The target is a phage gp6-like head-tail connector protein from Actinomycetes.

Target sequence: MAPWADTEDAQLIWADAVEMDPALLQHLLDVSQELCEAYAPALAEGAPVPARYKQAVVQQARETWSNAQRDGDVLGFDGDYAIRVRPLADSVKQLLRPRRGVDPWMVGGAST

Starting minibinder sequence: SFVRERIKELLESIMATLEEYKKEGFNFKDIFEVLYEQLREFLKANGEEELLKKLKELKKENPDEEVFKAFYEIVSQ

Folding the sequences together gives this model.
Amino acid sequence: MAPWADTEDAQLIWADAVEMDPALLQHLLDVSQELCEAYAPALAEGAPVPARYKQAVVQQARETWSNAQRDGDVLGFDGDYAIRVRPLADSVKQLLRPRRGVDPWMVGGAST
Amino acid sequence: SFVRERIKELLESIMATLEEYKKEGFNFKDIFEVLYEQLREFLKANGEEELLKKLKELKKENPDEEVFKAFYEIVSQ
């Protein structure tokens, strides 16, 4: 499975990820991508990952991590992680399946 | 500085996402607040209080579509 966002992408988009154990961060990204892939329109083979898909997987990882810390999920002793799979956040859904623009600002913003 | 370069890279990612929205005819308004909050949180985490003030001013003075580009120019000076 080719990751949509690597740890460098995550650390760029999510400042707190810089201090995170890389293995934990990668796990969060992997789990988040599985959720995103189940929801998102499929990418054609060989197509580049859209920037919004990278944003989505990182944002979902961030939400999963935030919830795990609040809920006290157990992290594995020898590197295994037991973090609950969370539903996709609303913001993640909007990144993966945005509505079409009906606002004149969205369609012809430069002309207004 | 190292933090400023990371802010620039984040803004480039944000602007790339917005270009996708523009190209596909997606609603910018739906995603603007998500990306704006992402940038705000990044600046807060890095203690960039002056840049937060500048960003807030730009949001008030500019159409949403122009906020990130204008901010990118400030950070890039």

All structures and binding outcomes here are predicted by computer, and none has been measured.

## Step 1: Glu9 and Glu20

What happens when the binder's glutamate 9 goes to aspartate and glutamate 20 to arginine? The design ranks lower, with no reliable placement on the target. In the first helix, Glu9 lay against target Leu12, while Glu20 formed a salt bridge with target Arg52. Arginine would put like charges together, a plausible cause, though the changes are not separated.

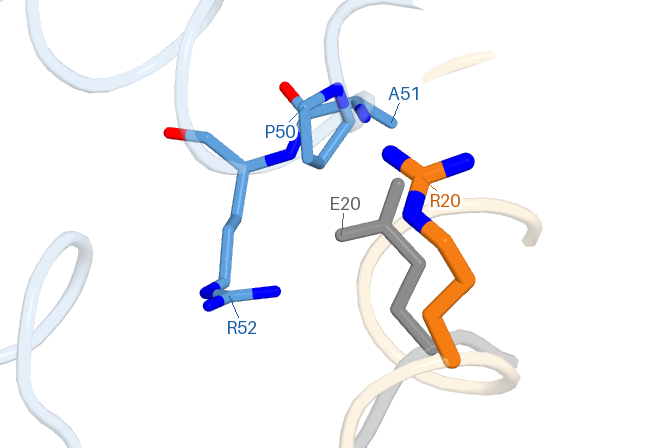
Glutamate 20 to arginine, overlaid on the earlier pose near target Pro50, Ala51 and Arg52, with the old side chain gray, the new orange and the target blue. In every panel, a dashed line is a polar contact in that particular model; the text follows the consensus of the predictions, so the two can differ.

## Step 2: Glu20 and Gly25

How do glutamate 20 to leucine and glycine 25 to glutamine fare? They rank worse, and the pose is uncertain. Leucine cannot pair with the target's Arg52, and glutamine may strain the binder loop where Gly25 made a backbone hydrogen bond to target Gly101. Either could be responsible.

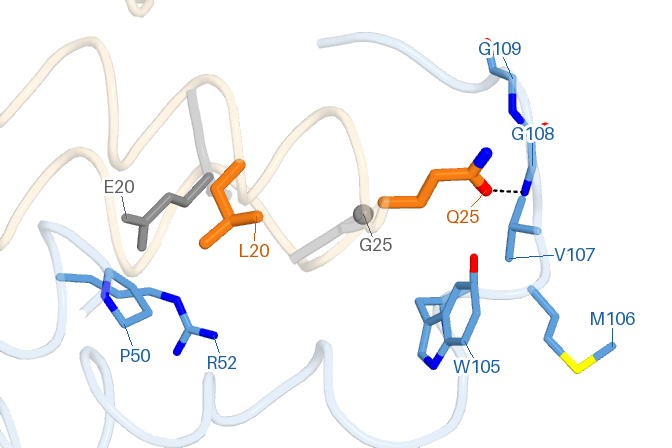
Glutamate 20 to leucine and glycine 25 to glutamine, with target Pro50, Arg52 and Trp105 to Gly109.

## Step 3: Phe26 and Asn27

What about phenylalanine 26 to valine with asparagine 27 to aspartate? Computed binding goes down, and no dependable pose emerges. In the binder's loop, Phe26 rested on target Pro98 and Arg100, and Asn27 bonded to target Arg99 backbone to backbone. Valine may be too small to replace the ring, but aspartate could also contribute.

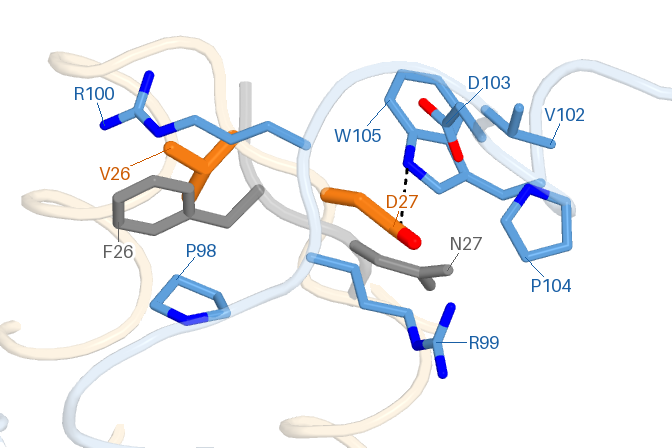
Phenylalanine 26 to valine and asparagine 27 to aspartate, near target Pro98, Arg99 and Arg100.

## Step 4: Glu9 and Leu35

What follows from glutamate 9 to lysine and leucine 35 to methionine? The pair ranks higher and becomes the working design. Lys9 keeps the contact with target Leu12. On the second helix, Met35 lies against target Gln55, which leucine only grazed. Methionine's flexible reach may improve the fit, though neither change is tested alone.

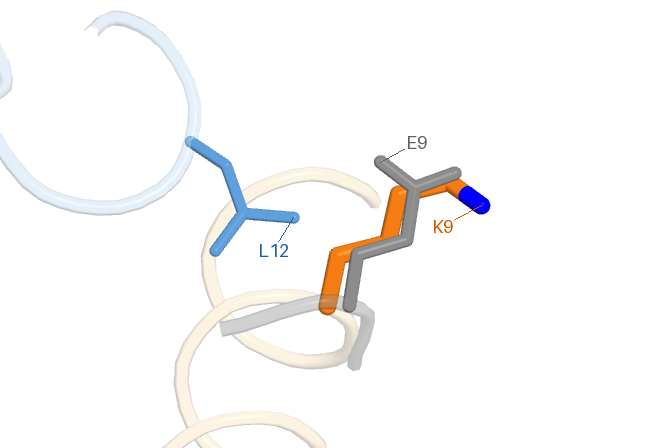
Glutamate 9 to lysine, beside target Leu12.

## Step 5: Lys23

Does lysine 23 to glutamate make a difference? It ranks better and is kept. Neither residue has a lasting contact with the target, so the cause is unclear. Elsewhere, binder Glu20 regains a contact with target Ala51, and binder Tyr21 and Met35 engage target Leu95. Added negative charge might suit the target's nearby arginines.

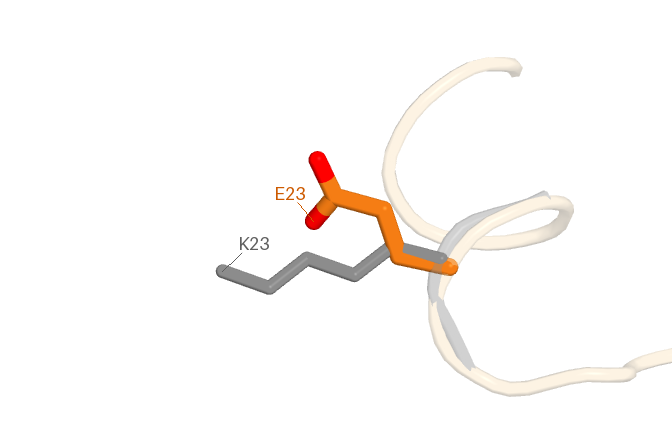
Lysine 23 to glutamate, with no target residue close enough to draw.

## Step 6: Ser13

What does serine 13 to phenylalanine do? Computed binding goes up sharply, and the change joins the working design. Serine offered a hydrogen bond to target Gln55. The ring instead spreads from the first helix across the target's Leu12, Ile13, Ala51 and Gln55. Covering this largely nonpolar patch probably outweighs the lost bond.

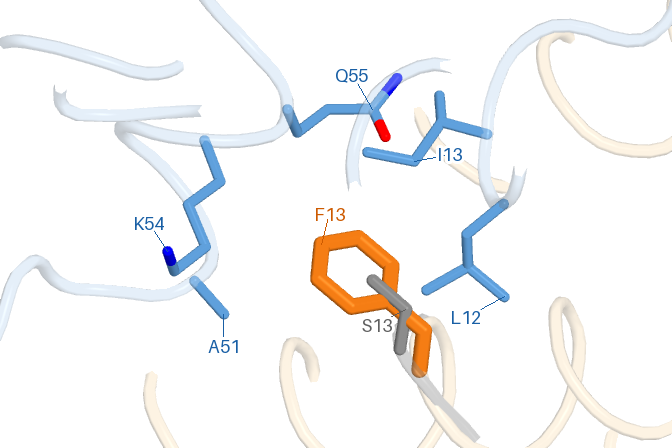
Serine 13 to phenylalanine, among target Leu12, Ile13, Ala51, Lys54 and Gln55.

## Step 7: Glu24 and Phe28

Where do glutamate 24 to aspartate and phenylalanine 28 to leucine leave the design? It ranks about the same, so neither is kept. Asp24 retains the backbone bond to target Arg100 and adds a salt bridge to target Arg52. Leu28 meets target Trp105 and Met106, where phenylalanine had no stable contact. Extra contacts evidently need not raise the ranking.

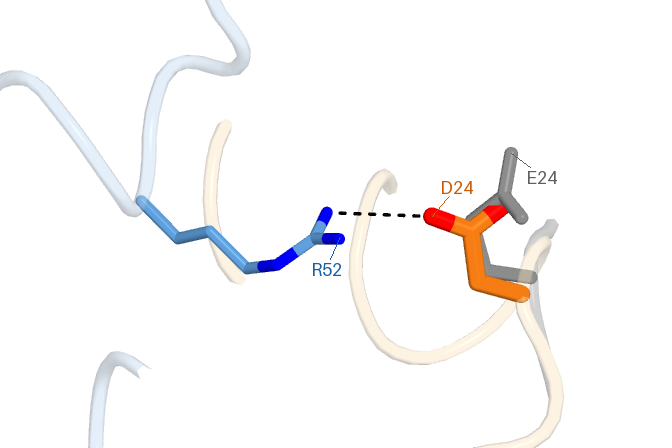
Glutamate 24 to aspartate, beside target Arg52.

## Step 8: Phe13 and Glu65

How does the design respond to phenylalanine 13 to tyrosine and glutamate 65 to glycine? It ranks far lower. Tyrosine covers the same patch and adds hydrogen bonds to target Ala51 and Gln55, but binder Glu20 stops nestling against target Pro50 and Ala51. Position 65 has no regular target contact either way. The hydroxyl may disturb the fit, or glycine may destabilize the binder's fourth helix.

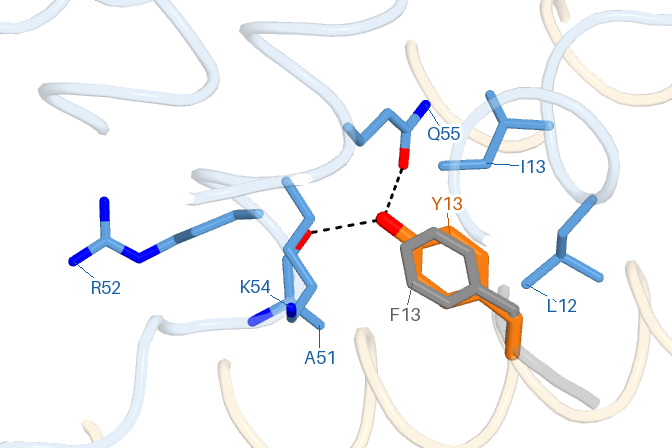
Phenylalanine 13 to tyrosine, with target Leu12, Ile13, Ala51, Arg52 and Gln55.

## Step 9: Phe26 and Ala45

What comes of phenylalanine 26 to tyrosine plus alanine 45 to methionine? The result ranks much worse and cannot be placed with confidence. Phe26 sat against target Arg52, Pro98 and Arg100, while Ala45, on the second helix, just brushed target Ala15 and Asp16. Either larger side chain could crowd its site.

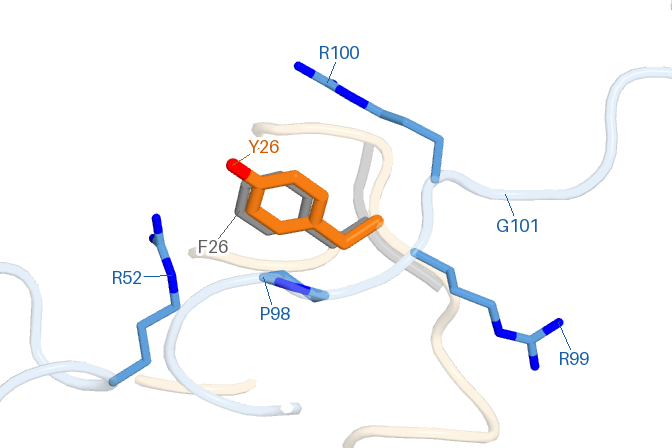
Phenylalanine 26 to tyrosine, near target Arg52 and Pro98 to Gly101.

## Step 10: Phe28

What does phenylalanine 28 to leucine do alone? The ranking holds about level, and the working design stays. This time neither side chain holds a contact with the target, so the leucine contacts of step 7 look incidental.

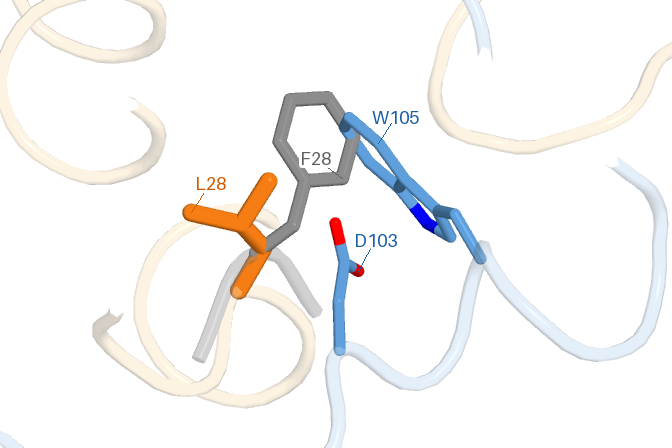
Phenylalanine 28 to leucine, near target Asp103 and Trp105.

## Step 11: Glu20

What is the effect of glutamate 20 to aspartate? Computed binding goes down steeply. Glutamate lay along target Pro50 and Ala51, bonded to the Ala51 backbone and paired with Arg52. Aspartate, with the same charge but one carbon shorter, sustains none of this. Reach seems to matter as well as charge.

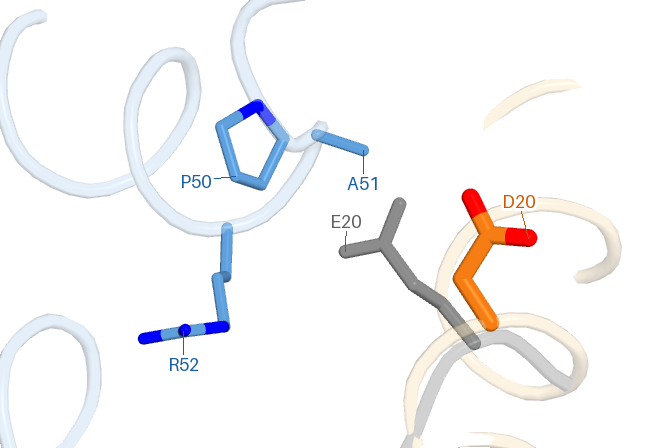
Glutamate 20 to aspartate, beside target Pro50, Ala51 and Arg52.

## Step 12: Gly25

How does glycine 25 to tyrosine turn out? It ranks far worse. The backbone bond to target Gly101 disappears, and tyrosine only skims that residue and target Arg100. Glycine can adopt backbone angles that other residues resist, so the loop may depend on it, which also fits step 2.

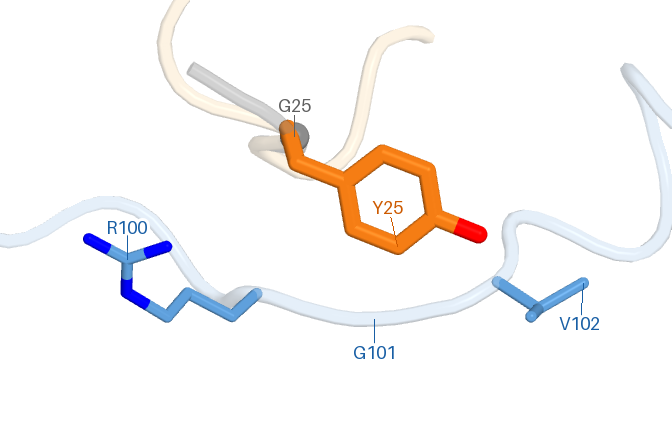
Glycine 25 to tyrosine, near target Arg100, Gly101 and Val102.

## Step 13: Phe13

And phenylalanine 13 to valine? The design ranks lower. Valine keeps the contact with target Ile13 but loses those with Leu12, Ala51 and Gln55. Being nonpolar is apparently not enough without the breadth of the ring.

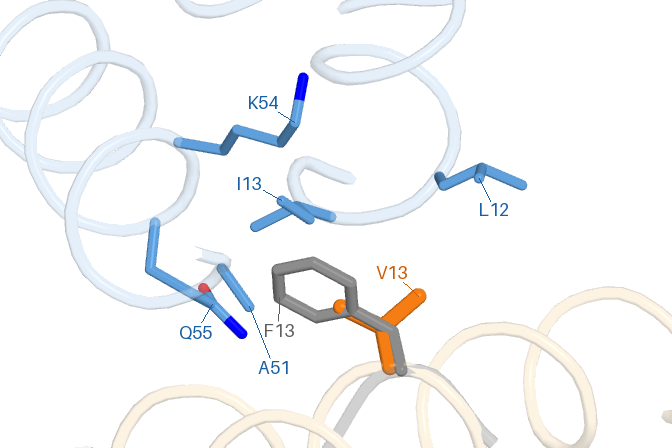
Phenylalanine 13 to valine, among target Leu12, Ile13, Ala51, Lys54 and Gln55.

## Step 14: Glu20 and Asp30

What results from glutamate 20 to tyrosine with aspartate 30 to glutamate? The combination ranks much lower. Tyr20 gives up the glutamate's contacts and hardly reaches target Arg52. On the second helix, Glu30 keeps the salt bridge to target Arg99 and trades a hydrogen bond with target Gln94 for one to the Arg99 backbone. Step 11 makes position 20 the likelier cause.

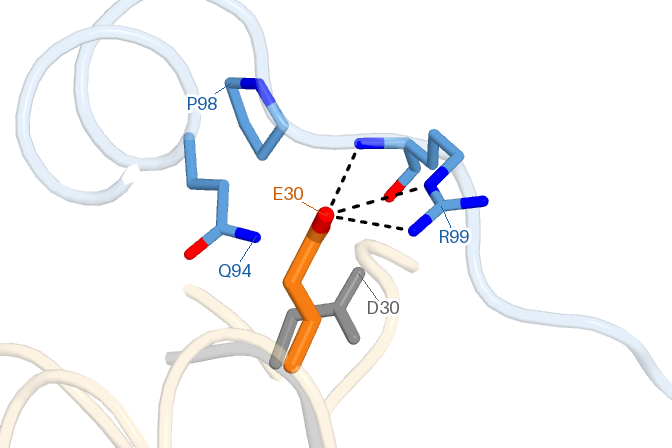
Aspartate 30 to glutamate, with target Gln94, Pro98 and Arg99.

## Step 15: Asp30 and Gln38

What if aspartate 30 to glutamate comes with glutamine 38 to asparagine? Computed binding goes up, and both are carried forward. Glu30 leaves target Gln94 and adds packing and a backbone hydrogen bond to its salt bridge with target Arg99. Farther along that helix, Asn38 still bonds to the target's Ile13 backbone and Gln55, but loses the bond to Arg62 and the packing against Ile13. A closer fit to Arg99 may help, though the credit cannot be divided.

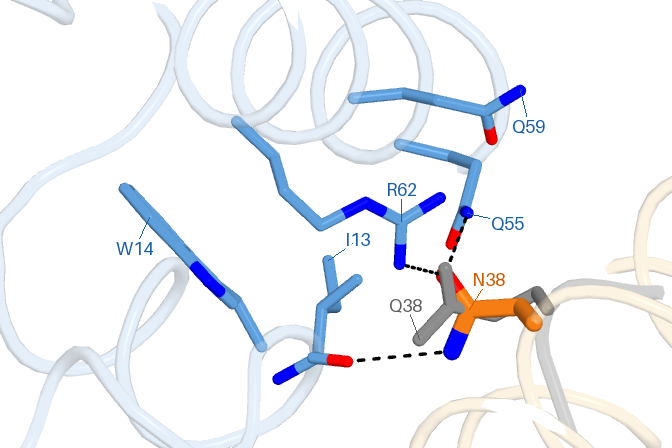
Glutamine 38 to asparagine, among target Ile13, Trp14, Gln55, Gln59 and Arg62.

## Step 16: Arg6 and Glu41

How do arginine 6 to lysine and glutamate 41 to alanine compare with the working design? They rank worse. From the first helix, Arg6 bonded to the backbone of target Gln11 and Ala15 and leaned on Ala15 and Val18, whereas lysine only meets target Leu12. Glu41 had just a marginal contact with target Arg62, and alanine has none. Losing arginine's forked hydrogen-bonding tip is the more likely explanation.

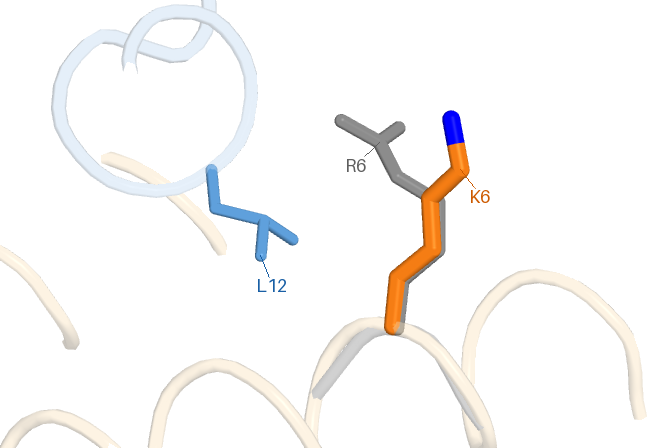
Arginine 6 to lysine near target Leu12, with the old binder overlaid on the new pose.

## Step 17: Val34

What does valine 34 to glutamate bring? Computed binding goes down a long way. Valine, on the second helix, rested against target Leu95. Glutamate bonds to target Gln59 instead, and binder Arg6 loses its contacts with target Ala15 and Val18. Putting a charge into a nonpolar contact probably costs more than the bond returns.

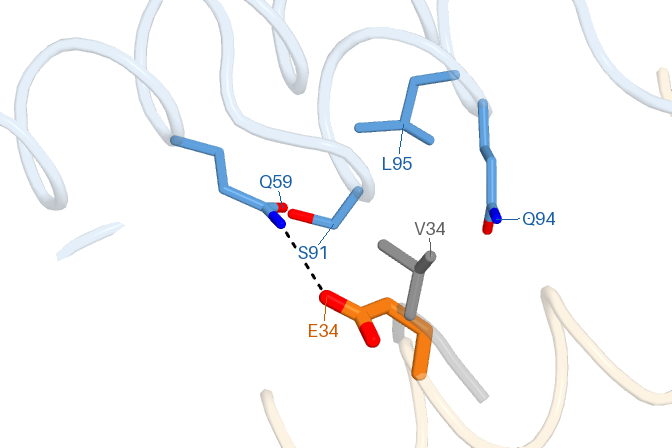
Valine 34 to glutamate, with target Gln59, Ser91, Gln94 and Leu95.

## What the target wants

The best design comes from step 15 and carries Lys9, Phe13, Glu23, Glu30, Met35 and Asn38. It ranks far higher than the start, with a confidently predicted interface.

Final sequence: SFVRERIKKLLEFIMATLEEYKEEGFNFKEIFEVMYENLREFLKANGEEELLKKLKELKKENPDEEVFKAFYEIVSQ

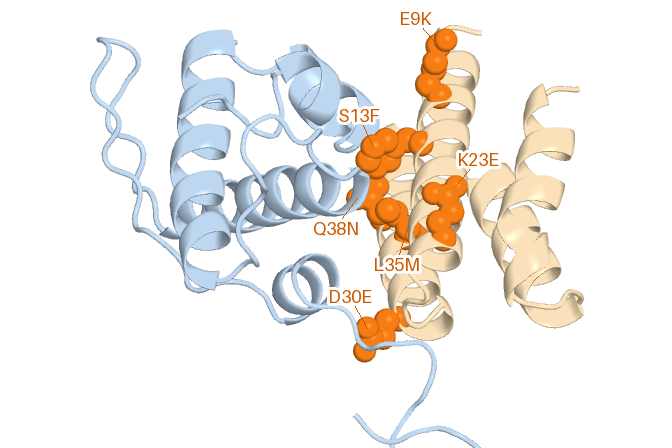
The final complex, with the target pale blue, the binder pale orange and side chains that differ from the start as orange spheres.

On the binder's first helix, the predictions favor a broad nonpolar ring at position 13, covering target Leu12, Ile13 and Ala51, and a glutamate at 20, long enough to reach target Arg52. Arg6 also seems worth keeping for its bonds to the target's backbone. In the loop, they favor Gly25 and probably Phe26, set against the target's stretch from Pro98 to Gly101.

On the second helix, they favor an acid at 30 for target Arg99 and a nonpolar residue at 34 for target Leu95. Met35 and Asn38 both meet target Gln55, although each is supported only as part of a pair. Away from direct contact, glutamate is preferred to lysine at 23.

The predictions argue against shortening or otherwise replacing Glu20, shrinking Phe13, adding bulk at 25 or placing a charge at 34. A new hydrogen bond or salt bridge is not, by itself, a sign of stronger computed binding.